Student: The target is a Nif11-like leader peptide family natural product from Acidobacteriota, and the binder is a nanobody.

Target: MSQRSVEILIGRLMTDEQFRDQFVGDRLQAIEGFLQSGYELTETEIAALRQTSTALWAEAAEQLDPRLRKASFTR

Starting nanobody: QVQLQESGGGLVQAGGSLRLSCAASGRDTNFNEMGWYRQAPGKERELVATISKRGYTYYADSVRGRFTIARDNAKNTVYLQMNSLNPEDTAVYYCNAQRDDRSTLLLYSYWGQGTQVTVSS

Predicted structure:
């Protein structure tokens, strides 16, 4: 269950810009809200999520879907 | 740049209490999160407690109910009140502060020098 929860959270970080903004705004609040939705995370998983730069997920999301690139819009 | 200064460590008997403080100074001290980690001899450093700028907290299971983290944003200072101490709490306690940069999405993390806490049986 915790592995599936991690996959869901990372998937949201990669594909959901609003969730990424919430995560950057307050990681503990974002993680708490995720847990309150019924997902399970271990202490090790929480530590890893707290320590990883959000830029990693933003770059990965752009590789999957170019429409997610925030800085790539041309005029 | 950023310096974290811990204080309040020392020797205490089992069942006793200590209060750790960590003051941040320097540039860019608007941290999203401040907290405490600890490392006992021969073990990996582990999270003890953290608190966000807005007051959301997280505690390791081993300390939940015994330790309380608090933060004074005006002083850029985080505190750890440690009650009901036992010998397994003996470790070097490190202050940590993190800043998420909204423009770069990079996470900047800073560490103190550590303060020794020793709990005698």
């Amino acid at each position: 269950m915790s592995q599936r929860s991690v996959e869901i959270l990372i998937g949201r970080l990669m594909t959901d810009e609003q969730f990424r903004d919430q995560f950057v705004g307050d990681r503990l609040q974002a993680i708490e809200g995720f847990l309150q939705s019924g997902y399970e995370l271990t202490e090790t998983e929480i530590a890893a999520l707290r320590q990883t730069s959000t830029a990693l997920w933003a770059e990965a999301a752009e590789q999957l879907d170019p429409r997610l690139r925030k800085a790539s819009f041309t005029r | 740049q950023v310096q974290l200064q811990e204080s309040g460590g020392g020797l205490v008997q089992a069942g006793g209490s200590l209060r750790l403080s960590c003051a941040a100074s320097g540039r860019d001290t608007n941290f999203n999160e401040m907290g405490w980690y600890r490392q006992a001899p021969g073990k990996e450093r582990e999270l003890v407690a953290t608190i966000s700028k807005r007051g959301y907290t997280y505690y390791a299971d081993s300390v939940r109910g015994r330790f309380t983290i608090a933060r004074d944003n005006a002083k850029n200072t985080v505190y750890l009140q440690m009650n009901s101490l036992n010998p397994e709490d003996t470790a070097v306690y490190y202050c940590n502060a993190q800043r998420d940069d909204r423009s770069t999405l990079l996470l900047y993390s800073y560490w103190g020098q550590g303060t020794q806490v020793t709990v005698s049986s």

Numbering each chain sequentially, without an antibody scheme, how does the nanobody sit?

Tutor: Every structure and outcome here is computed, and none is measured. The nanobody covers a mostly helical patch. Its CDR1 residue E33 forms a salt bridge with target R50, which also hydrogen-bonds to framework Y37 and CDR3 Q98. CDR2 gathers around target D26, L28 and Q29, while the CDR3 leucines L105 and L107 lie along the target stretch from Q51 to A55.

Student: Round 1 makes the CDR3 substitutions R102→Q and L105→N. What happens?

Tutor: The pair ranks worse, so the start remains our reference, the best design so far. R102 had a salt bridge with target D21, and L105 rested against target T54 and A55. Neutral amides give up both charge and hydrophobic surface, which may matter, but the variant cannot be placed reliably.

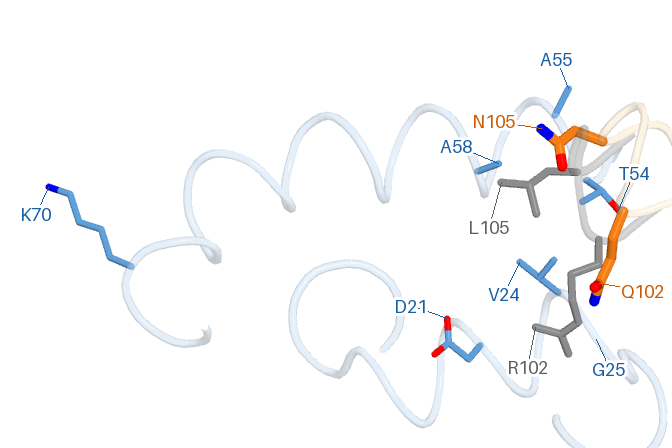
Binder R102→Q and L105→N near target D21, T54 and A55, with old side chains gray, new ones orange and target residues blue. Only one of the repeated predictions is pictured each time, with dashes for its possible hydrogen bonds; the discussion ignores those that don't recur across predictions.

Student: What about S52→V in CDR2 with L106→Q in CDR3?

Tutor: Predicted binding is far weaker, and the pose is uncertain. S52 hydrogen-bonded to target D26 beside L28, whereas L106 only grazed the target. Valine has no hydroxyl for that bond, making it the likelier cause.

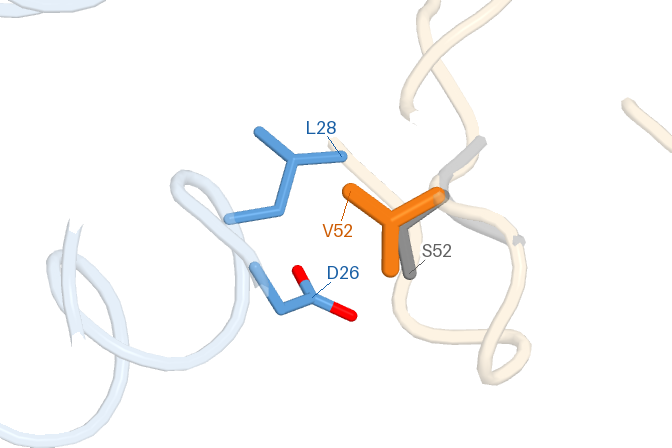
Binder S52→V beside target D26 and L28, overlaid on the earlier pose.

Student: Round 3 combines T50→M in CDR2 with S109→D in CDR3. How does it fare?

Tutor: It scores far above the start and becomes the reference. Threonine touched target L28 and R50; the longer, flexible methionine lies against R50 alone. D109 brushes target Q51, where serine had no lasting contact. Elsewhere, binder E33 gains a salt bridge to target R27 and binder N96 a hydrogen bond to target R50, although some other contacts go. A better seating around those arginines may explain the gain, but neither substitution is tested alone.

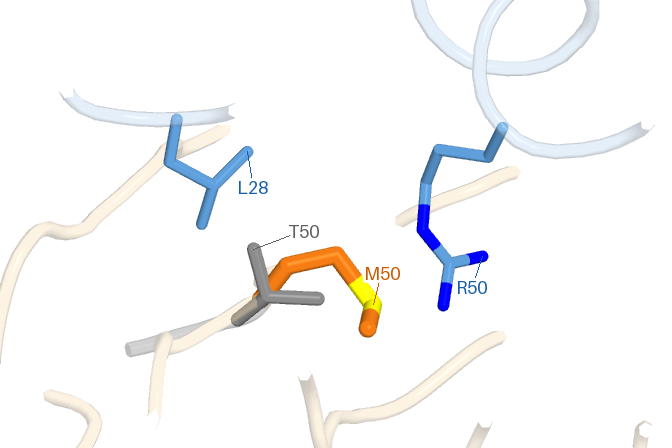
Binder T50→M with target L28 and R50.

Student: And Q98→L with L107→Q, both in CDR3?

Tutor: The modelled interaction gets weaker. Q98 hydrogen-bonded to target R27 and R50, whereas leucine merely leans on R50. Q107 keeps the old leucine's contact with target Q51 and adds a bond to the R50 backbone, apparently too little to compensate.

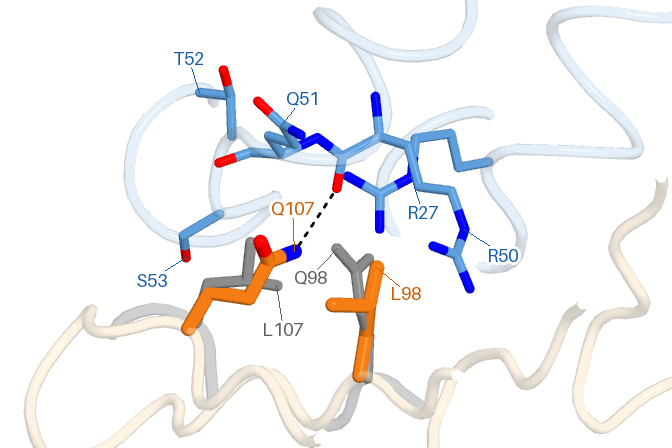
Binder Q98→L and L107→Q among target R27, R50, Q51 and S53.

Student: Round 5 changes CDR2 with R54→K and Y58→V. What follows?

Tutor: Predicted binding is stronger, and both substitutions carry forward. R54 lay against target D26, which lysine only skims. Y58 contacted target I46, while the smaller valine meets target L28 and I31. That hydrophobic patch plausibly suits a compact branched side chain, though the lysine could contribute too.

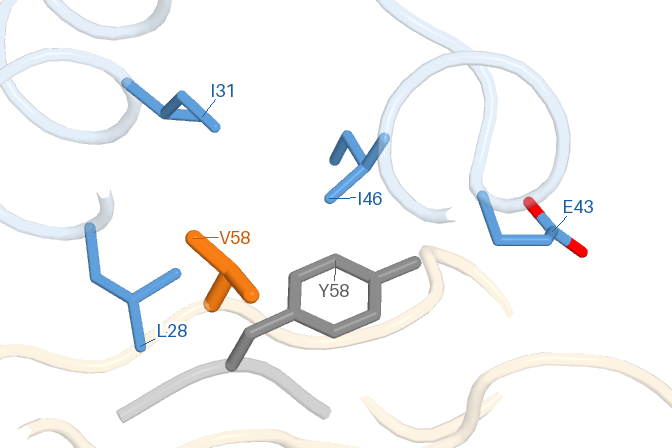
Binder Y58→V with target L28, I31 and I46.

Student: What comes of K54→R together with D100→E in CDR3?

Tutor: That ranks far worse. Arginine restores contact with target D26 and bonds to Q29. E100 keeps aspartate's bonding to target T54 but trades the bond to S53 for a salt bridge with R27. Meanwhile binder E33 loses its own bridge to that arginine, so the new contacts may displace a more useful one.

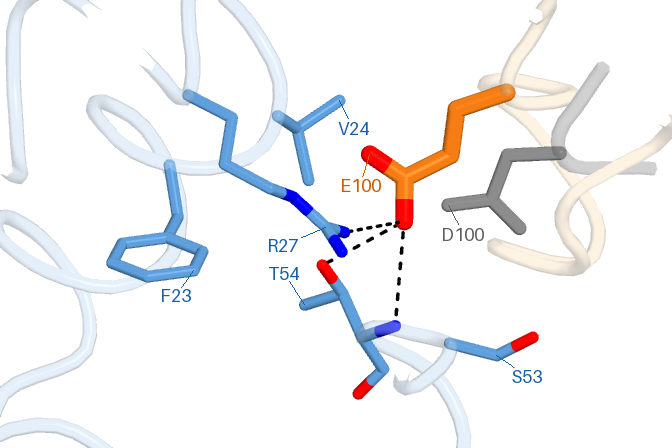
Binder D100→E near target R27, S53 and T54.

Student: Round 7 puts Q98→R and L107→K into CDR3. Where does that land?

Tutor: Far below the reference, with no dependable pose. Q98 bonded to target R27 and R50, and L107 covered target Q51 through S53. Adding positive charges near the target's arginines probably causes repulsion.

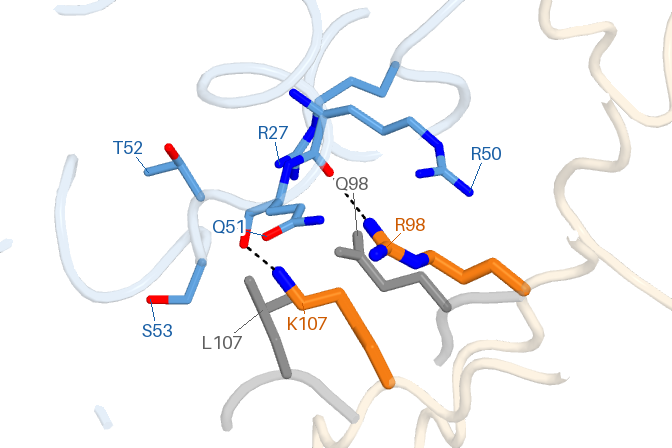
Binder Q98→R and L107→K with target R27 and R50 through S53.

Student: How about M50→F and T57→N in CDR2?

Tutor: They are predicted to impair binding greatly. Phenylalanine still meets target R50, and binder position 57 stays marginal, shifting from target E32 to L28. However, target R27 loses binder E33 and Q98 and pairs with binder D100. Perhaps the rigid ring disturbs an arrangement that methionine accommodates.

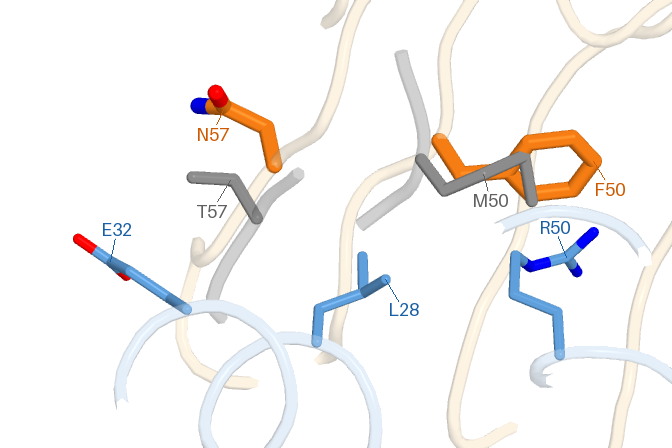
Binder M50→F and T57→N with target L28, E32 and R50.

Student: Round 9 pairs E33→T in CDR1 with Y56→R in CDR2. What is the result?

Tutor: The modelled interaction gets much weaker, and no clear placement emerges. E33 bridged target R27 and R50, while Y56 lay across target D26, L28 and Q29, bonding to Q29. Threonine cannot form salt bridges and arginine lacks the aromatic ring, so either could be responsible.

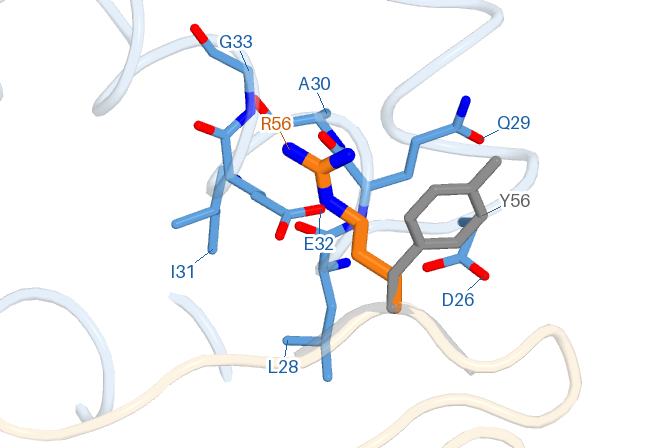
Binder Y56→R near target D26, L28 and Q29, superimposed on the earlier pose.

Student: And T57→A in CDR2 with D100→E in CDR3?

Tutor: This ranks better and is the new reference. Alanine, like threonine, hardly reaches target E32. Aspartate bonded to target S53 and T54; the longer glutamate lies against both and bonds to T54 and the A55 backbone. The same substitution appeared in round 6, but here binder E33 keeps target R27. Its value therefore seems to depend on the accompanying change.

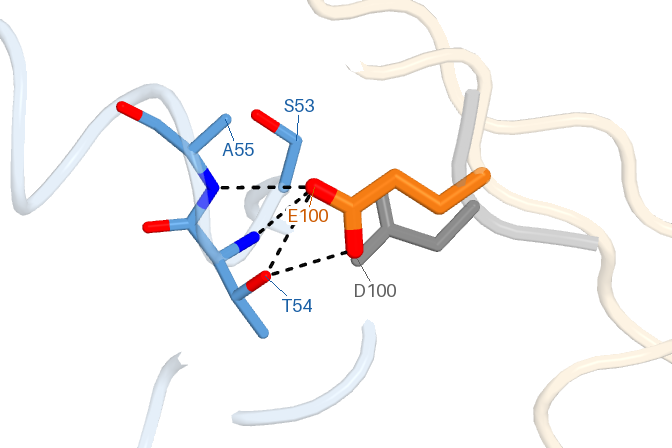
Binder D100→E alongside target S53, T54 and A55.

Student: Round 11 brings E33→N in CDR1 and E100→K in CDR3. What do they do?

Tutor: They make predicted binding far weaker and leave the pose unresolved. Asparagine removes the charge that paired with target R27 and R50. Lysine cannot accept hydrogen bonds as glutamate can at target T54 and A55. Both plausibly hurt on this arginine-bearing surface.

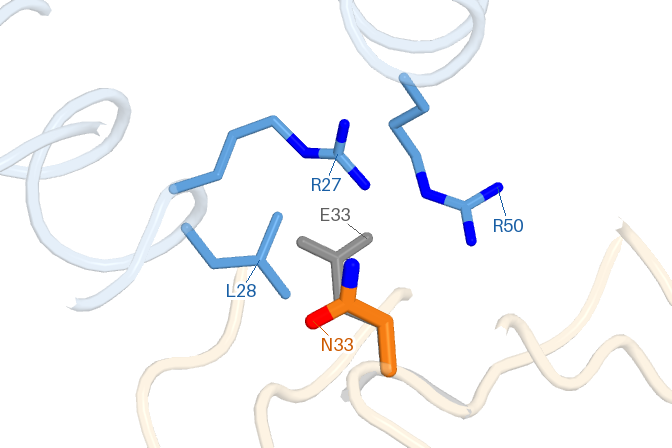
Binder E33→N with target R27, L28 and R50, placed on the earlier pose.

Student: What of L107→P and D109→T in CDR3?

Tutor: The variant scores far below the reference. Proline covers target Q51 through S53 as leucine did, threonine loses a faint touch on Q51, and binder R102 lets go of target V24 and A55. Those changes hardly explain so large a drop; proline's constrained backbone or the lost negative charge might.

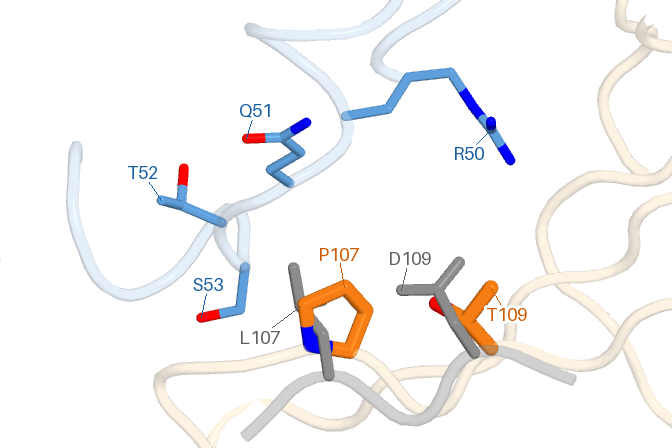
Binder L107→P and D109→T beside target R50 through S53.

Student: Round 13 has K54→G in CDR2 and R102→G in CDR3. How does it compare?

Tutor: It ranks about level, and the reference stays. Binder position 54 remains barely in reach of target D26. Glycine gives up R102's contacts with target V24 and A55, while binder L105 gains a backbone bond to target S53. Neither long side chain appears essential here.

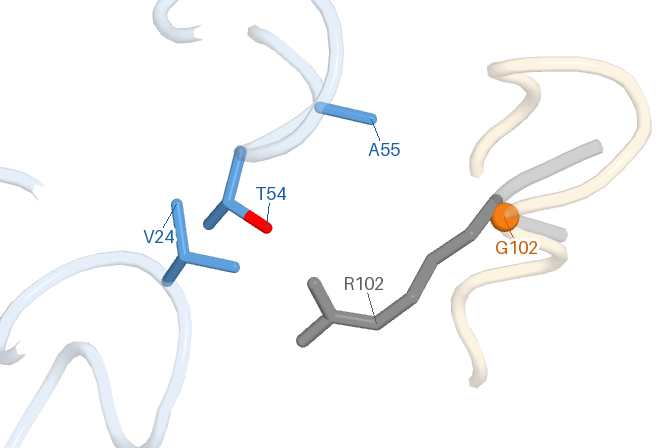
Binder R102→G with target V24, T54 and A55.

Student: What happens with M50→T and V58→Y in CDR2?

Tutor: Predicted binding becomes much weaker. Both residues resume their starting contacts: threonine touches target L28 as well as R50, and tyrosine meets target I46 instead of L28 and I31. Binder E33 also loses target R27, consistent with undoing the earlier reseating.

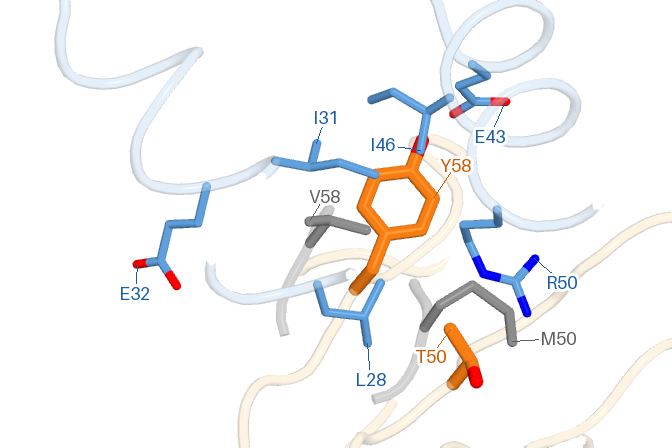
Binder M50→T and V58→Y among target L28, I31, I46 and R50.

Student: Round 15 joins M50→T with Q98→L in CDR3. What is predicted?

Tutor: A far worse ranking. Threonine again touches target L28 and R50, while leucine forfeits glutamine's bonds to target R27 and the R50 backbone. Framework Y37 and L47 also leave target A47, suggesting that the disturbance spreads.

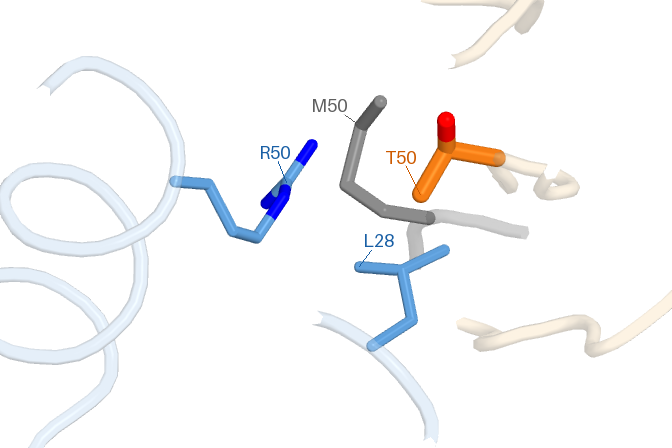
Binder M50→T next to target L28 and R50.

Student: And Y56→R in CDR2 with N96→D in CDR3?

Tutor: Together they are predicted to impair binding. D96 turns a hydrogen bond with target R50 into a salt bridge. R56 touches target D26 and Q29 but loses tyrosine's packing against L28 and its bond to Q29. That loss may outweigh the added charge pair.

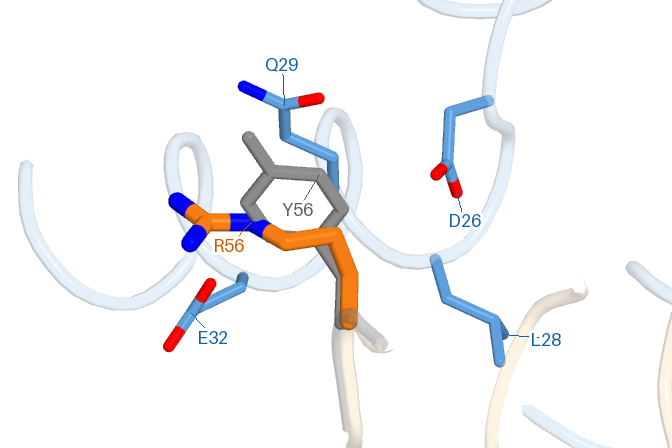
Binder Y56→R with target D26, L28, Q29 and E32.

Student: Round 17 couples M50→T with R102→E in CDR3. How does that turn out?

Tutor: The modelled interaction gets far weaker. Threonine spans target L28 and R50 where methionine met only R50, and glutamate drops R102's contacts with target V24 and A55. Losing those was tolerated in round 13, so suspicion falls on threonine, though the charge reversal could also matter.

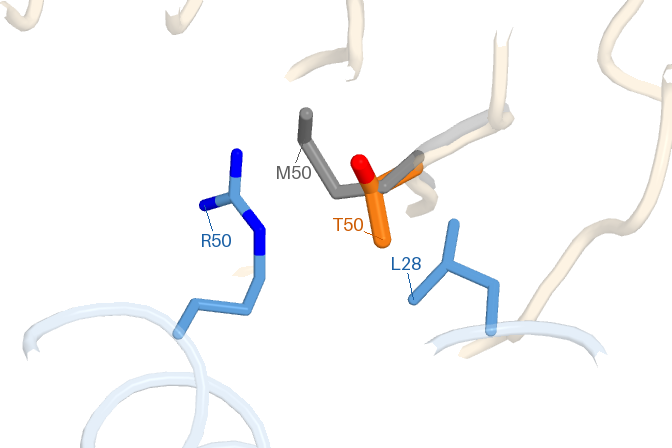
Binder M50→T against target L28 and R50.

Student: Which design is best overall?

Tutor: The round 10 design, which ranks far better than the start and has a confidently predicted interface. It carries T50→M, R54→K, T57→A, Y58→V, D100→E and S109→D.

Final nanobody: QVQLQESGGGLVQAGGSLRLSCAASGRDTNFNEMGWYRQAPGKERELVAMISKKGYAVYADSVRGRFTIARDNAKNTVYLQMNSLNPEDTAVYYCNAQREDRSTLLLYDYWGQGTQVTVSS

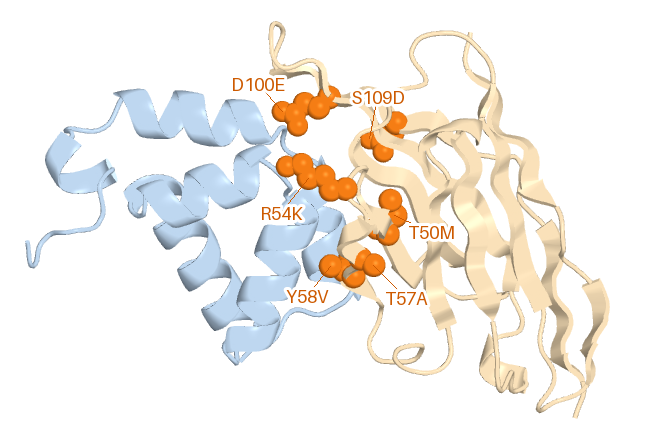
The final complex, with the target pale blue, the binder pale orange and side chains that differ from the start as orange spheres.

Student: So what does this target want from a binder?

Tutor: Substitutions came in pairs, so individual roles are inferred. The predictions favor surrounding target R27 and R50 with an acidic binder E33, hydrogen-bonding Q98, N96 and Y37, and a flexible, hydrophobic M50. Around target D26, L28, Q29 and I31, they favor the binder's small hydroxyl at 52, aromatic tyrosine at 56 and compact valine at 58. Along target Q51 to A55, they favor leucine at binder 107 and an acid at 100, with glutamate suiting designs where E33 keeps its bridges. Binder positions 54 and 102 can tolerate glycine.

They disfavor positive charge at binder 56, 98, 100 or 107, a neutral residue at 33, threonine or phenylalanine at 50, leucine at 98 and proline at 107. Above all, they favor preserving the network around the target's arginines over adding contacts that disrupt it.